Biochemist: The target is elongation factor 1-beta from Thermoprotei: MAKVLVSMKINPADENVDLDKLVQKIKEKLPKEYEVVKHEKTYVAFGLYALRLYVVMPEEFEGGTEQIEKFLTDMPEIASIDIDYVSRTEAFG

The starting binder is an antibody Fv: VH: QVQLVQSGAEVKKPGSSVKVSCKASGGTSDVLLTHWVRQAPGQGLEYLGYILPVFDETNYNEKFKGRVTITADKSTSTAYMELSSLRSEDTAVYYCARDRNDYGSGSLYYWGQGTMVTVSS VL: DVVMTQSPLSLPVTLGQPASISCRSSQSLLGGKGNTYLYWFQQRPGQSPRRLIYKASNRDSGVPDRFSGSGSGTDFTLKISRVEAEDVGVYYCMQDLSLPYTFGQGTKLEIK

The predicted pose of the binder on its target:
């Protein structure tokens, strides 16, 4: 079954945010239509890291990415997110 | 505003191989899902397959099974298509294409300029 | 493989007149949530294909509103309400419901 892969960059609220704990919190509380399939820490500058998150969702999901965007931006550990969409994948069907 | 720039035209002999490159620039993401499509002179479009590099996912049209290999180099945002055991009927323009970076907007929105591959003795 | 069949294969039109291109699929292109996995492309002479319509009826940004797509299931139509000189080229339908993606044979639109 085809899914949509979404890549996003999550900028933490400050350098004290534990990105490993943030990933686990997101996985535990993320709305059920979304699934985290990969994450990476990305160096930004001056010892600051951002979190790159890869999420799959159904291709025909009403509202698309709006629900996960609101979920993430409502978390106090997160300052902002930048979403890159990727195309369909058969790998997570 | 993704731009896909392909390598130049090639003339090949039967039985040899060709490797066509497709470099992505612009936009906000790395080389992700890249499709390959070809068009023989005066004929229609034919799908070859795709690669999704972040998960090493490939899929090939069974018509070309065993002869086509699609790879990618994420560090250079470049995808490659290699076709082996070339025959004269492989003479075609080879295109790379990508989906749009919007949810639900379907397949094959961005296209490279095409690479002419001529197979002749 | 899903077979896509276009008609006509050659379409001479007078400038300013409407044009209509038919595409039929060998199986339904309707997905589970009502989306239809049918696309239309234009290929002008010497150029790469350009997507015009996605998911049967949605016009891509920058595509003139004289182009419209319709249909569902197995029967689809691309219409041009008033043909202009720049519309000369070959038009392809395509499905992406299942792999491999498949294209129709193409319809060559010419100004007569």
């Amino acid at each position: 079954m085809a899914k949509v892969l979404v890549s996003m960059k999550i900028n933490p609220a400050d350098e004290n945010v534990d990105l490993d704990k943030l990933v686990q919190k997101i996985k535990e509380k993320l709305p059920k239509e979304y699934e985290v399939v990969k994450h990476e820490k990305t160096y930004v500058a001056f010892g600051l890291y951002a979190l790159r998150l890869y999420v799959v969702m159904p291709e025909e999901f009403e509202g698309g990415t709006e629900q996960i965007e609101k979920f993430l931006t409502d978390m106090p550990e997160i300052a902002s997110i930048d979403i890159d969409y990727v195309s369909r994948t058969e790998a997570f069907g | 505003q993704v731009q896909l720039v392909q390598s130049g035209a090639e003339v090949k002999k039967p039985g040899s191989s060709v490797k066509v490159s497709c470099k992505a620039s612009g936009g906000t993401s790395d080389v992700l899902l890249t499709h390959w499509v070809r068009q023989a002179p005066g004929q229609g479009l034919e799908y070859l397959g795709y690669i999704l590099p972040v998960f090493d996912e490939t899929n090939y049209n069974e018509k070309f099974k065993g002869r086509v290999t699609i790879t990618a180099d994420k560090s250079t945002s470049t995808a490659y298509m290699e076709l082996s055991s070339l025959r004269s009927e492989d003479t075609a323009v080879y295109y790379c294409a990508r989906d749009r970076n919007d949810y639900g907007s379907g397949s094959l929105y961005y296209w490279g300029q095409g690479t002419m591959v001529t197979v002749s003795s | 493989d899903v077979v896509m069949t276009q008609s006509p294969l050659s379409l001479p039109v007078t400038l300013g007149q409407p044009a209509s291109i038919s595409c039929r699929s060998s199986q339904s292109l309707l997905g589970g949530k009502g989306n239809t996995y049918l696309y239309w492309f234009q290929q002008r002479p010497g150029q790469s294909p350009r997507r015009l319509i996605y998911k049967a009826s949605n016009r891509d940004s920058g595509v003139p509103d004289r182009f419209s797509g319709s249909g569902s299931g197995t029967d689809f139509t691309l219409k041009i309400s008033r043909v202009e000189a720049e519309d000369v080229g070959v038009y392809y339908c395509m499905q992406d419901l299942s792999l491999p993606y498949t294209f129709g044979q193409g319809t060559k639109l010419e100004i007569k």

How does it sit?

Structural biologist: All structures and binding outcomes here are computed, not measured. Numbering is sequential along each chain; binder residues carry HC (heavy chain) or LC (light chain), and unprefixed residues are the target's. HC L52, V54 and F55 cover strand residues including the target's L5, V37 and Y54. The light chain's CDR-L1 meets the acidic loop at E59 and E60, while LC D96 forms a salt bridge with R88.

Biochemist: Is the first trial, HC D99Q, an upgrade?

Structural biologist: Yes, a predicted upgrade, and it becomes the parent sequence for subsequent mutations. The CDR-H3 aspartate only grazes S87 and R88. Glutamine rests against both and hydrogen-bonds to the R88 backbone, which probably suits an amide because it can donate a hydrogen bond.

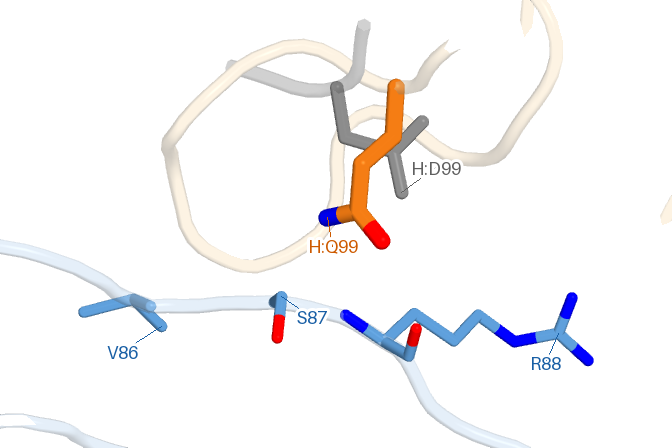
HC D99Q beside V86, S87 and R88, with the old side chain gray, the new orange and target residues blue. Only one of the repeated predictions is pictured each time, with dashes for its possible hydrogen bonds; the text counts only contacts that most of the models share.

Biochemist: Characterise the outcome of HC T28I, F55K and D102N with LC Y37W.

Structural biologist: Predicted binding is impaired, so the parent sequence stays. The variant has no reliable pose, leaving its contacts unknown. Losing the HC F55 ring from L5, V37, K38 and F92 could hurt, but no mutation is isolated.

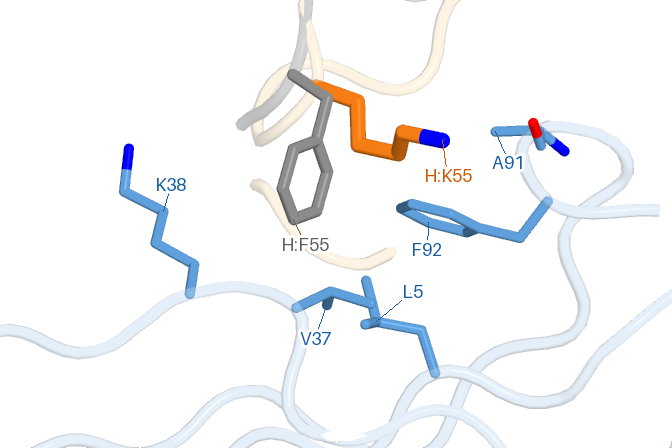
HC F55K, laid onto the earlier pose, near L5, V37, K38 and F92.

Biochemist: Do LC G31R and Y37R reduce affinity?

Structural biologist: No, predicted affinity stays about level, and neither is kept. Both arginines form salt bridges with E59, and LC R31 also with E60. However, both lie near the positive R88, and earlier hydrogen bonds to E60 disappear, so gains and losses may cancel.

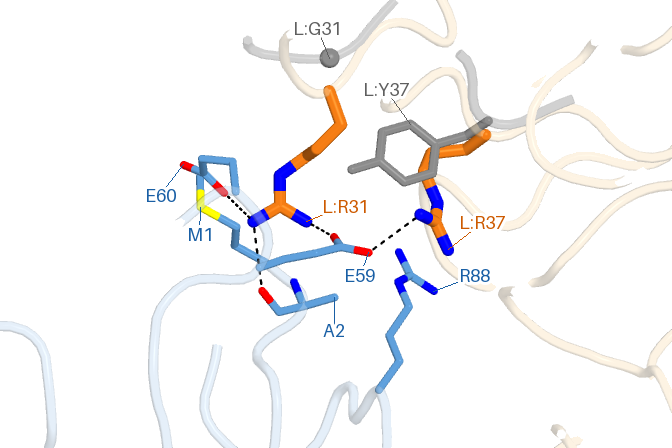
LC G31R and Y37R near the target's E59, E60 and R88.

Biochemist: Is the effect of HC T28S with LC L97F positive, negative or null?

Structural biologist: Positive in the prediction, and both carry forward. HC S28 keeps the backbone hydrogen bond to Y85. In CDR-L3, leucine only brushes R88, whereas the larger phenylalanine reaches M1. That added packing may help, though the mutations are not separated.

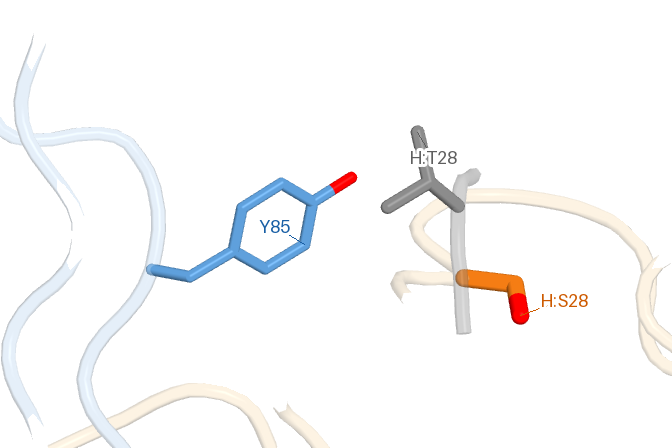
HC T28S beside Y85.

Biochemist: Does the variant with HC L32H, V54L and Y103P plus LC G32S bind more tightly than the parent sequence?

Structural biologist: Yes, more tightly as modelled, and all are kept. HC H32 adds a hydrogen bond to the V86 backbone, LC S32 adds one to E60, and HC L54 still lies against K38 and Y54. HC P103 retains V86 but gives up tyrosine's contacts with V4, M57 and E59. The new polar contacts may outweigh that loss.

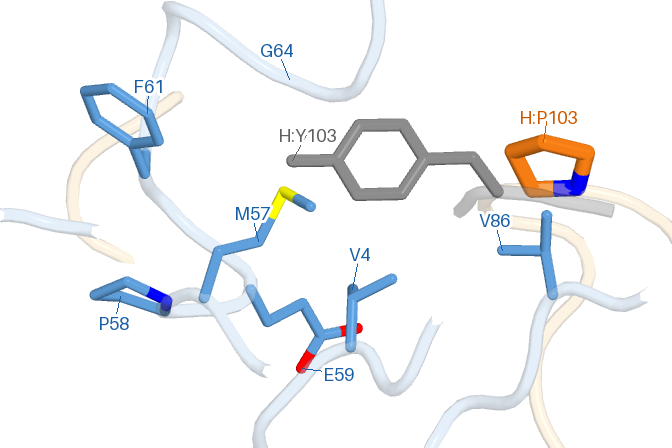
HC Y103P near V4, M57, E59 and V86.

Biochemist: Should HC L33D with HC E57K keep, gain or lose binding?

Structural biologist: It is expected to gain, and both join the parent sequence. In CDR-H1, leucine merely touches T89, while aspartate also hydrogen-bonds to it and to the E90 backbone. In CDR-H2, lysine settles against A91 and F92, where glutamate hardly reaches A91. Either could improve the hold on this segment.

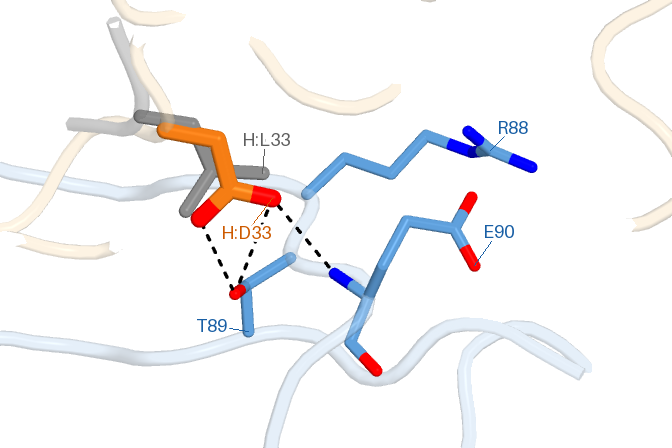
HC L33D beside R88, T89 and E90.

Biochemist: Are HC V31I, H32L and Q99E with LC T36D an upgrade?

Structural biologist: No, a predicted downgrade, so they are dropped. The heavy-chain positions lose their hydrogen bonds to S87, V86 and R88 respectively, plausibly loosening the grip on that strand. LC position 36 makes no lasting contact either way.

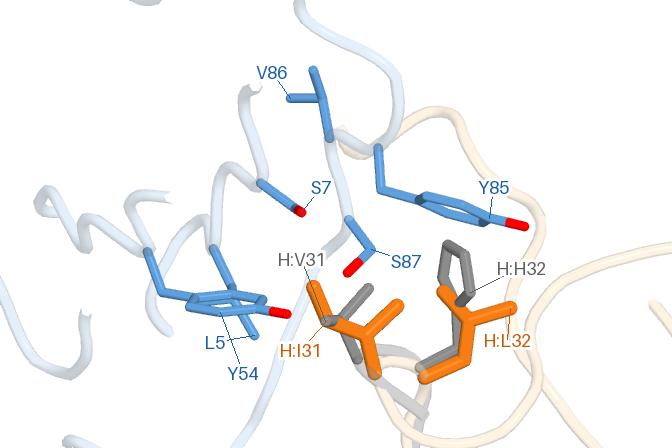
HC V31I and H32L near the target's Y85, V86 and S87.

Biochemist: How would you characterise HC S28T, H32N, Q99D and P103Y together?

Structural biologist: Greatly impaired binding is predicted, and none is kept. HC Y103 gains broad contact around M57 and E59, and HC D99 forms a salt bridge with R88. Yet hydrogen bonds to the V86 and R88 backbones vanish, and these may matter more.

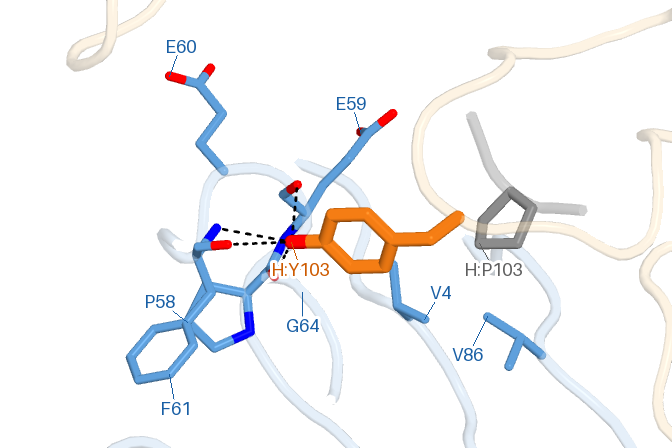
HC P103Y near V4, E59, G64 and V86.

Biochemist: Does LC D96H reduce affinity?

Structural biologist: Yes, computed affinity falls sharply, so aspartate stays. Histidine preserves the backbone hydrogen bond to R88 but loses the packing and salt bridge, and heavy-chain bonds to S87 and T89 go too. This lone mutation suggests that pairing R88 with a negative charge anchors the interface.

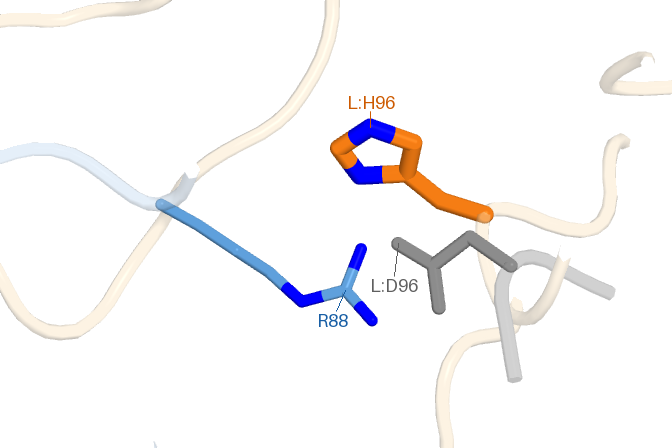
LC D96H beside R88.

Biochemist: Is the effect of HC F55I with LC K33R positive, negative or null?

Structural biologist: Strongly negative in the prediction, and both are discarded. Phenylalanine spans L5, V37, K38 and F92, while isoleucine reaches only F92. LC R33 holds E60 but loses lysine's contact with E62. The missing ring is the likelier cause, though it is not tested alone.

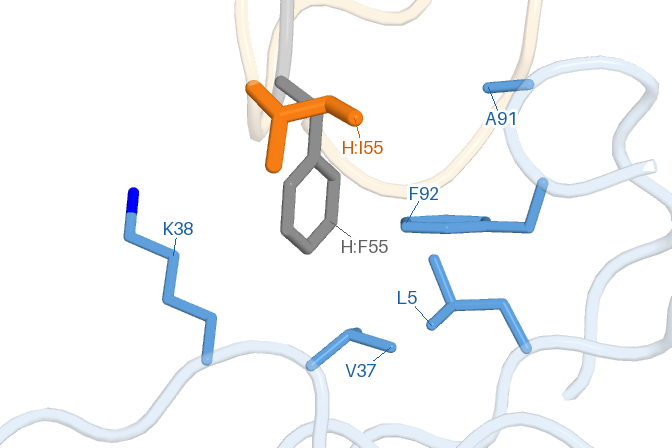
HC F55I near L5, V37, K38 and F92.

Biochemist: Does HC D33I bind more tightly than the parent sequence?

Structural biologist: No, far less tightly as modelled, so aspartate remains. Isoleucine only skims T89 and E90, and its side chain cannot hydrogen-bond to either. This site appears to want a polar partner.

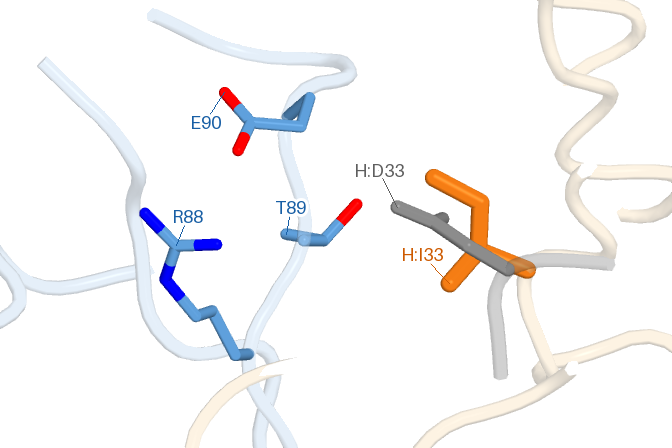
HC D33I beside R88, T89 and E90.

Biochemist: Is LC Y37R alone expected to keep, gain or lose binding?

Structural biologist: It is expected to lose binding and is not adopted. Arginine gains a salt bridge with E59 but sacrifices tyrosine's packing and hydrogen bond to E60. It also approaches R88, so repulsion may undercut its attraction to the acidic loop.

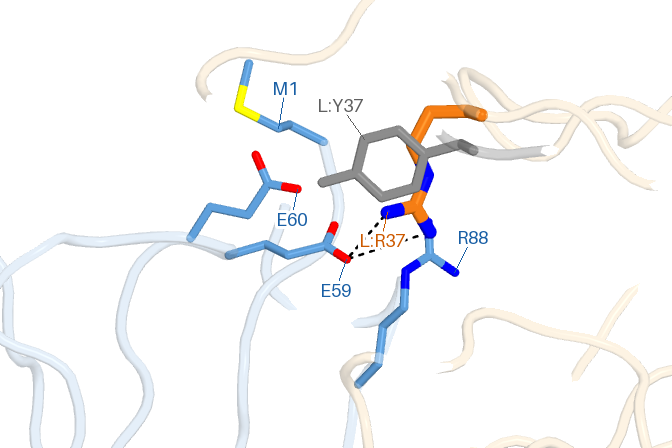
LC Y37R near E59, E60 and R88.

Biochemist: Are HC T34I, Q99N and G104K an upgrade?

Structural biologist: Yes, a predicted upgrade, giving a new parent sequence. HC N99 keeps the hydrogen bond to the R88 backbone with less packing, and the other two positions have no stable target contact before or after. Those contacts do not explain the gain. It may be indirect, since new hydrogen bonds link HC H32 to S87, HC D102 to V86 and HC S107 to R88.

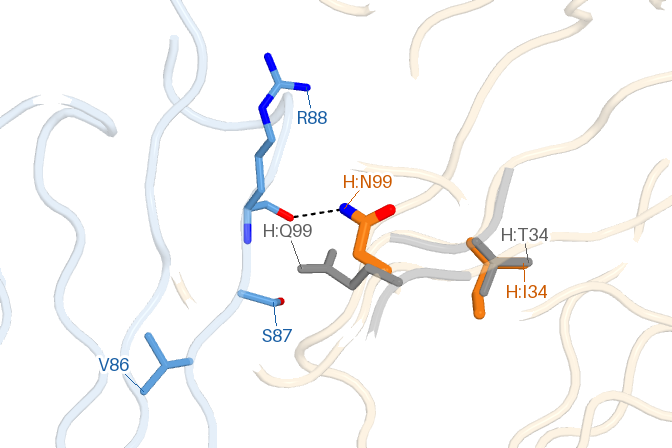
HC Q99N and T34I with the target's V86, S87 and R88.

Biochemist: Characterise the outcome of HC Y50H with LC Y37L.

Structural biologist: Predicted binding is severely impaired, so both tyrosines stay. HC H50 still touches E90 but loses the hydrogen bond to the A91 backbone, while LC L37 loses E59 and E60 altogether. Both replacements are shorter and lack the hydroxyl, so either could be responsible.

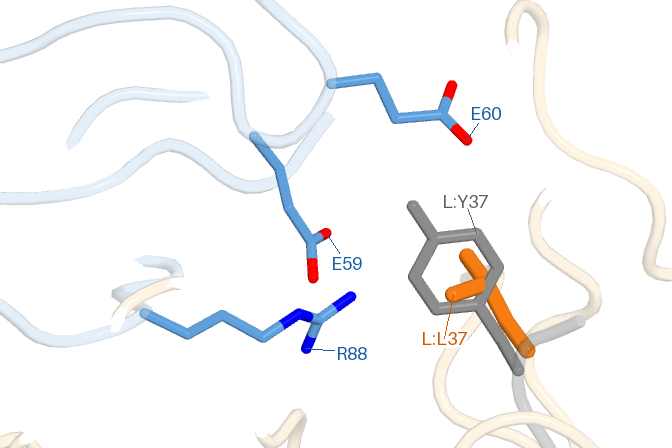
LC Y37L near E59, E60 and R88.

Biochemist: Do HC S28T, D33E and P103Y with LC S98Q reduce affinity?

Structural biologist: No, computed affinity is about the same, and the parent sequence stands. HC E33 reproduces aspartate's hydrogen bonds, suggesting that either carboxylate fits. HC Y103 adds contacts with M57, G64, T65 and E66 without a net gain for the variant. The other two positions make little or no contact.

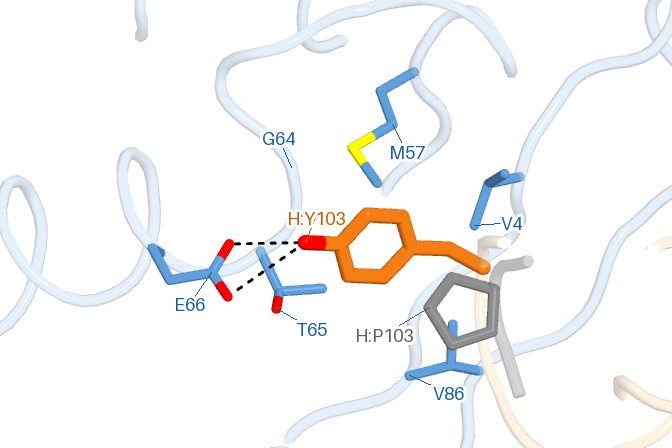
HC P103Y near V4, M57, E66 and V86.

Biochemist: Is the effect of HC D33N with HC S107Q positive, negative or null?

Structural biologist: Negative in the prediction, so neither is retained. HC N33 still hydrogen-bonds to T89 and E90, but no longer to the E90 backbone, and HC Q107 loses serine's bond to R88. Either the lost charge or the longer side chain might be at fault.

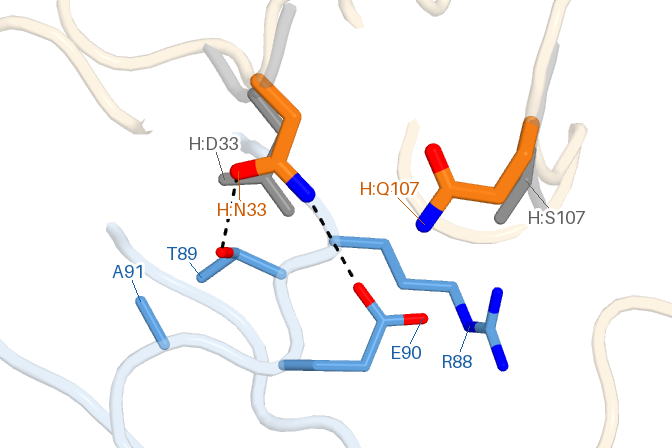
HC D33N and S107Q near the target's R88, T89 and E90.

Biochemist: Do HC K57T and P103Y with LC S32G bind more tightly than the parent sequence?

Structural biologist: No, about as tightly in the prediction, and they are not carried forward. HC T57 loses F92, and LC G32 loses the side-chain hydrogen bond to E60. HC Y103 adds packing against M57, G64 and T65, which may compensate.

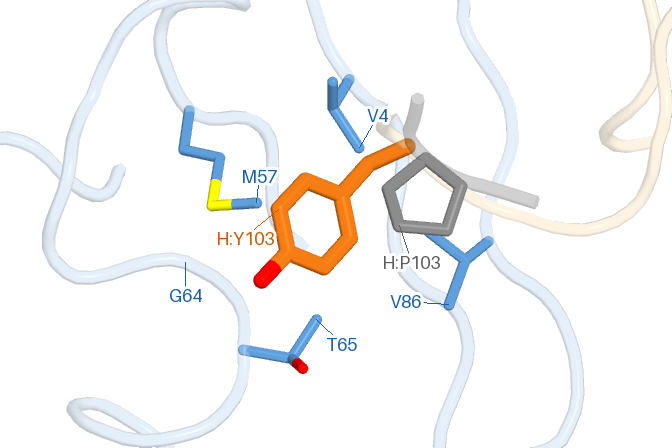
HC P103Y near V4, M57, G64, T65 and V86.

Biochemist: Which design is best overall?

Structural biologist: The one from trial 13, predicted to bind far better than the start. It carries HC T28S, L32H, L33D, T34I, V54L, E57K, D99N, Y103P and G104K, with LC G32S and L97F.

Its sequence is: VH: QVQLVQSGAEVKKPGSSVKVSCKASGGSSDVHDIHWVRQAPGQGLEYLGYILPLFDKTNYNEKFKGRVTITADKSTSTAYMELSSLRSEDTAVYYCARNRNDPKSGSLYYWGQGTMVTVSS VL: DVVMTQSPLSLPVTLGQPASISCRSSQSLLGSKGNTYLYWFQQRPGQSPRRLIYKASNRDSGVPDRFSGSGSGTDFTLKISRVEAEDVGVYYCMQDFSLPYTFGQGTKLEIK

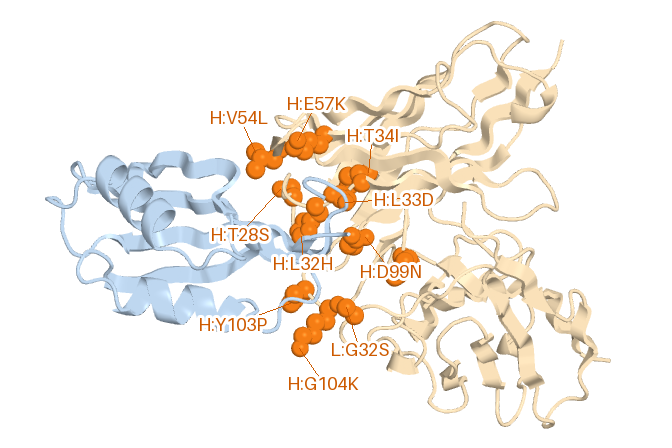
The final complex, with the target pale blue, the binder pale orange and side chains that differ from the start as orange spheres.

Biochemist: What does this target want from a binder?

Structural biologist: The predictions favor polar partners along V86 to E90. The clearest cases are carboxylates at LC 96, facing R88, and HC 33, facing T89 and the E90 backbone. They also favor tyrosine at LC 37 against E59 and E60. Combined mutations suggest, less firmly, a neutral amide at HC 99, histidine at HC 32, tyrosine at HC 50 and phenylalanine at HC 55 over the patch around V37 and F92.

They argue against removing either carboxylate, shrinking those aromatic side chains, or putting arginine at LC 37 beside R88. Extra contact alone is not enough: tyrosine at HC 103 touches more of the target than proline, yet no variant restoring it improves predicted binding.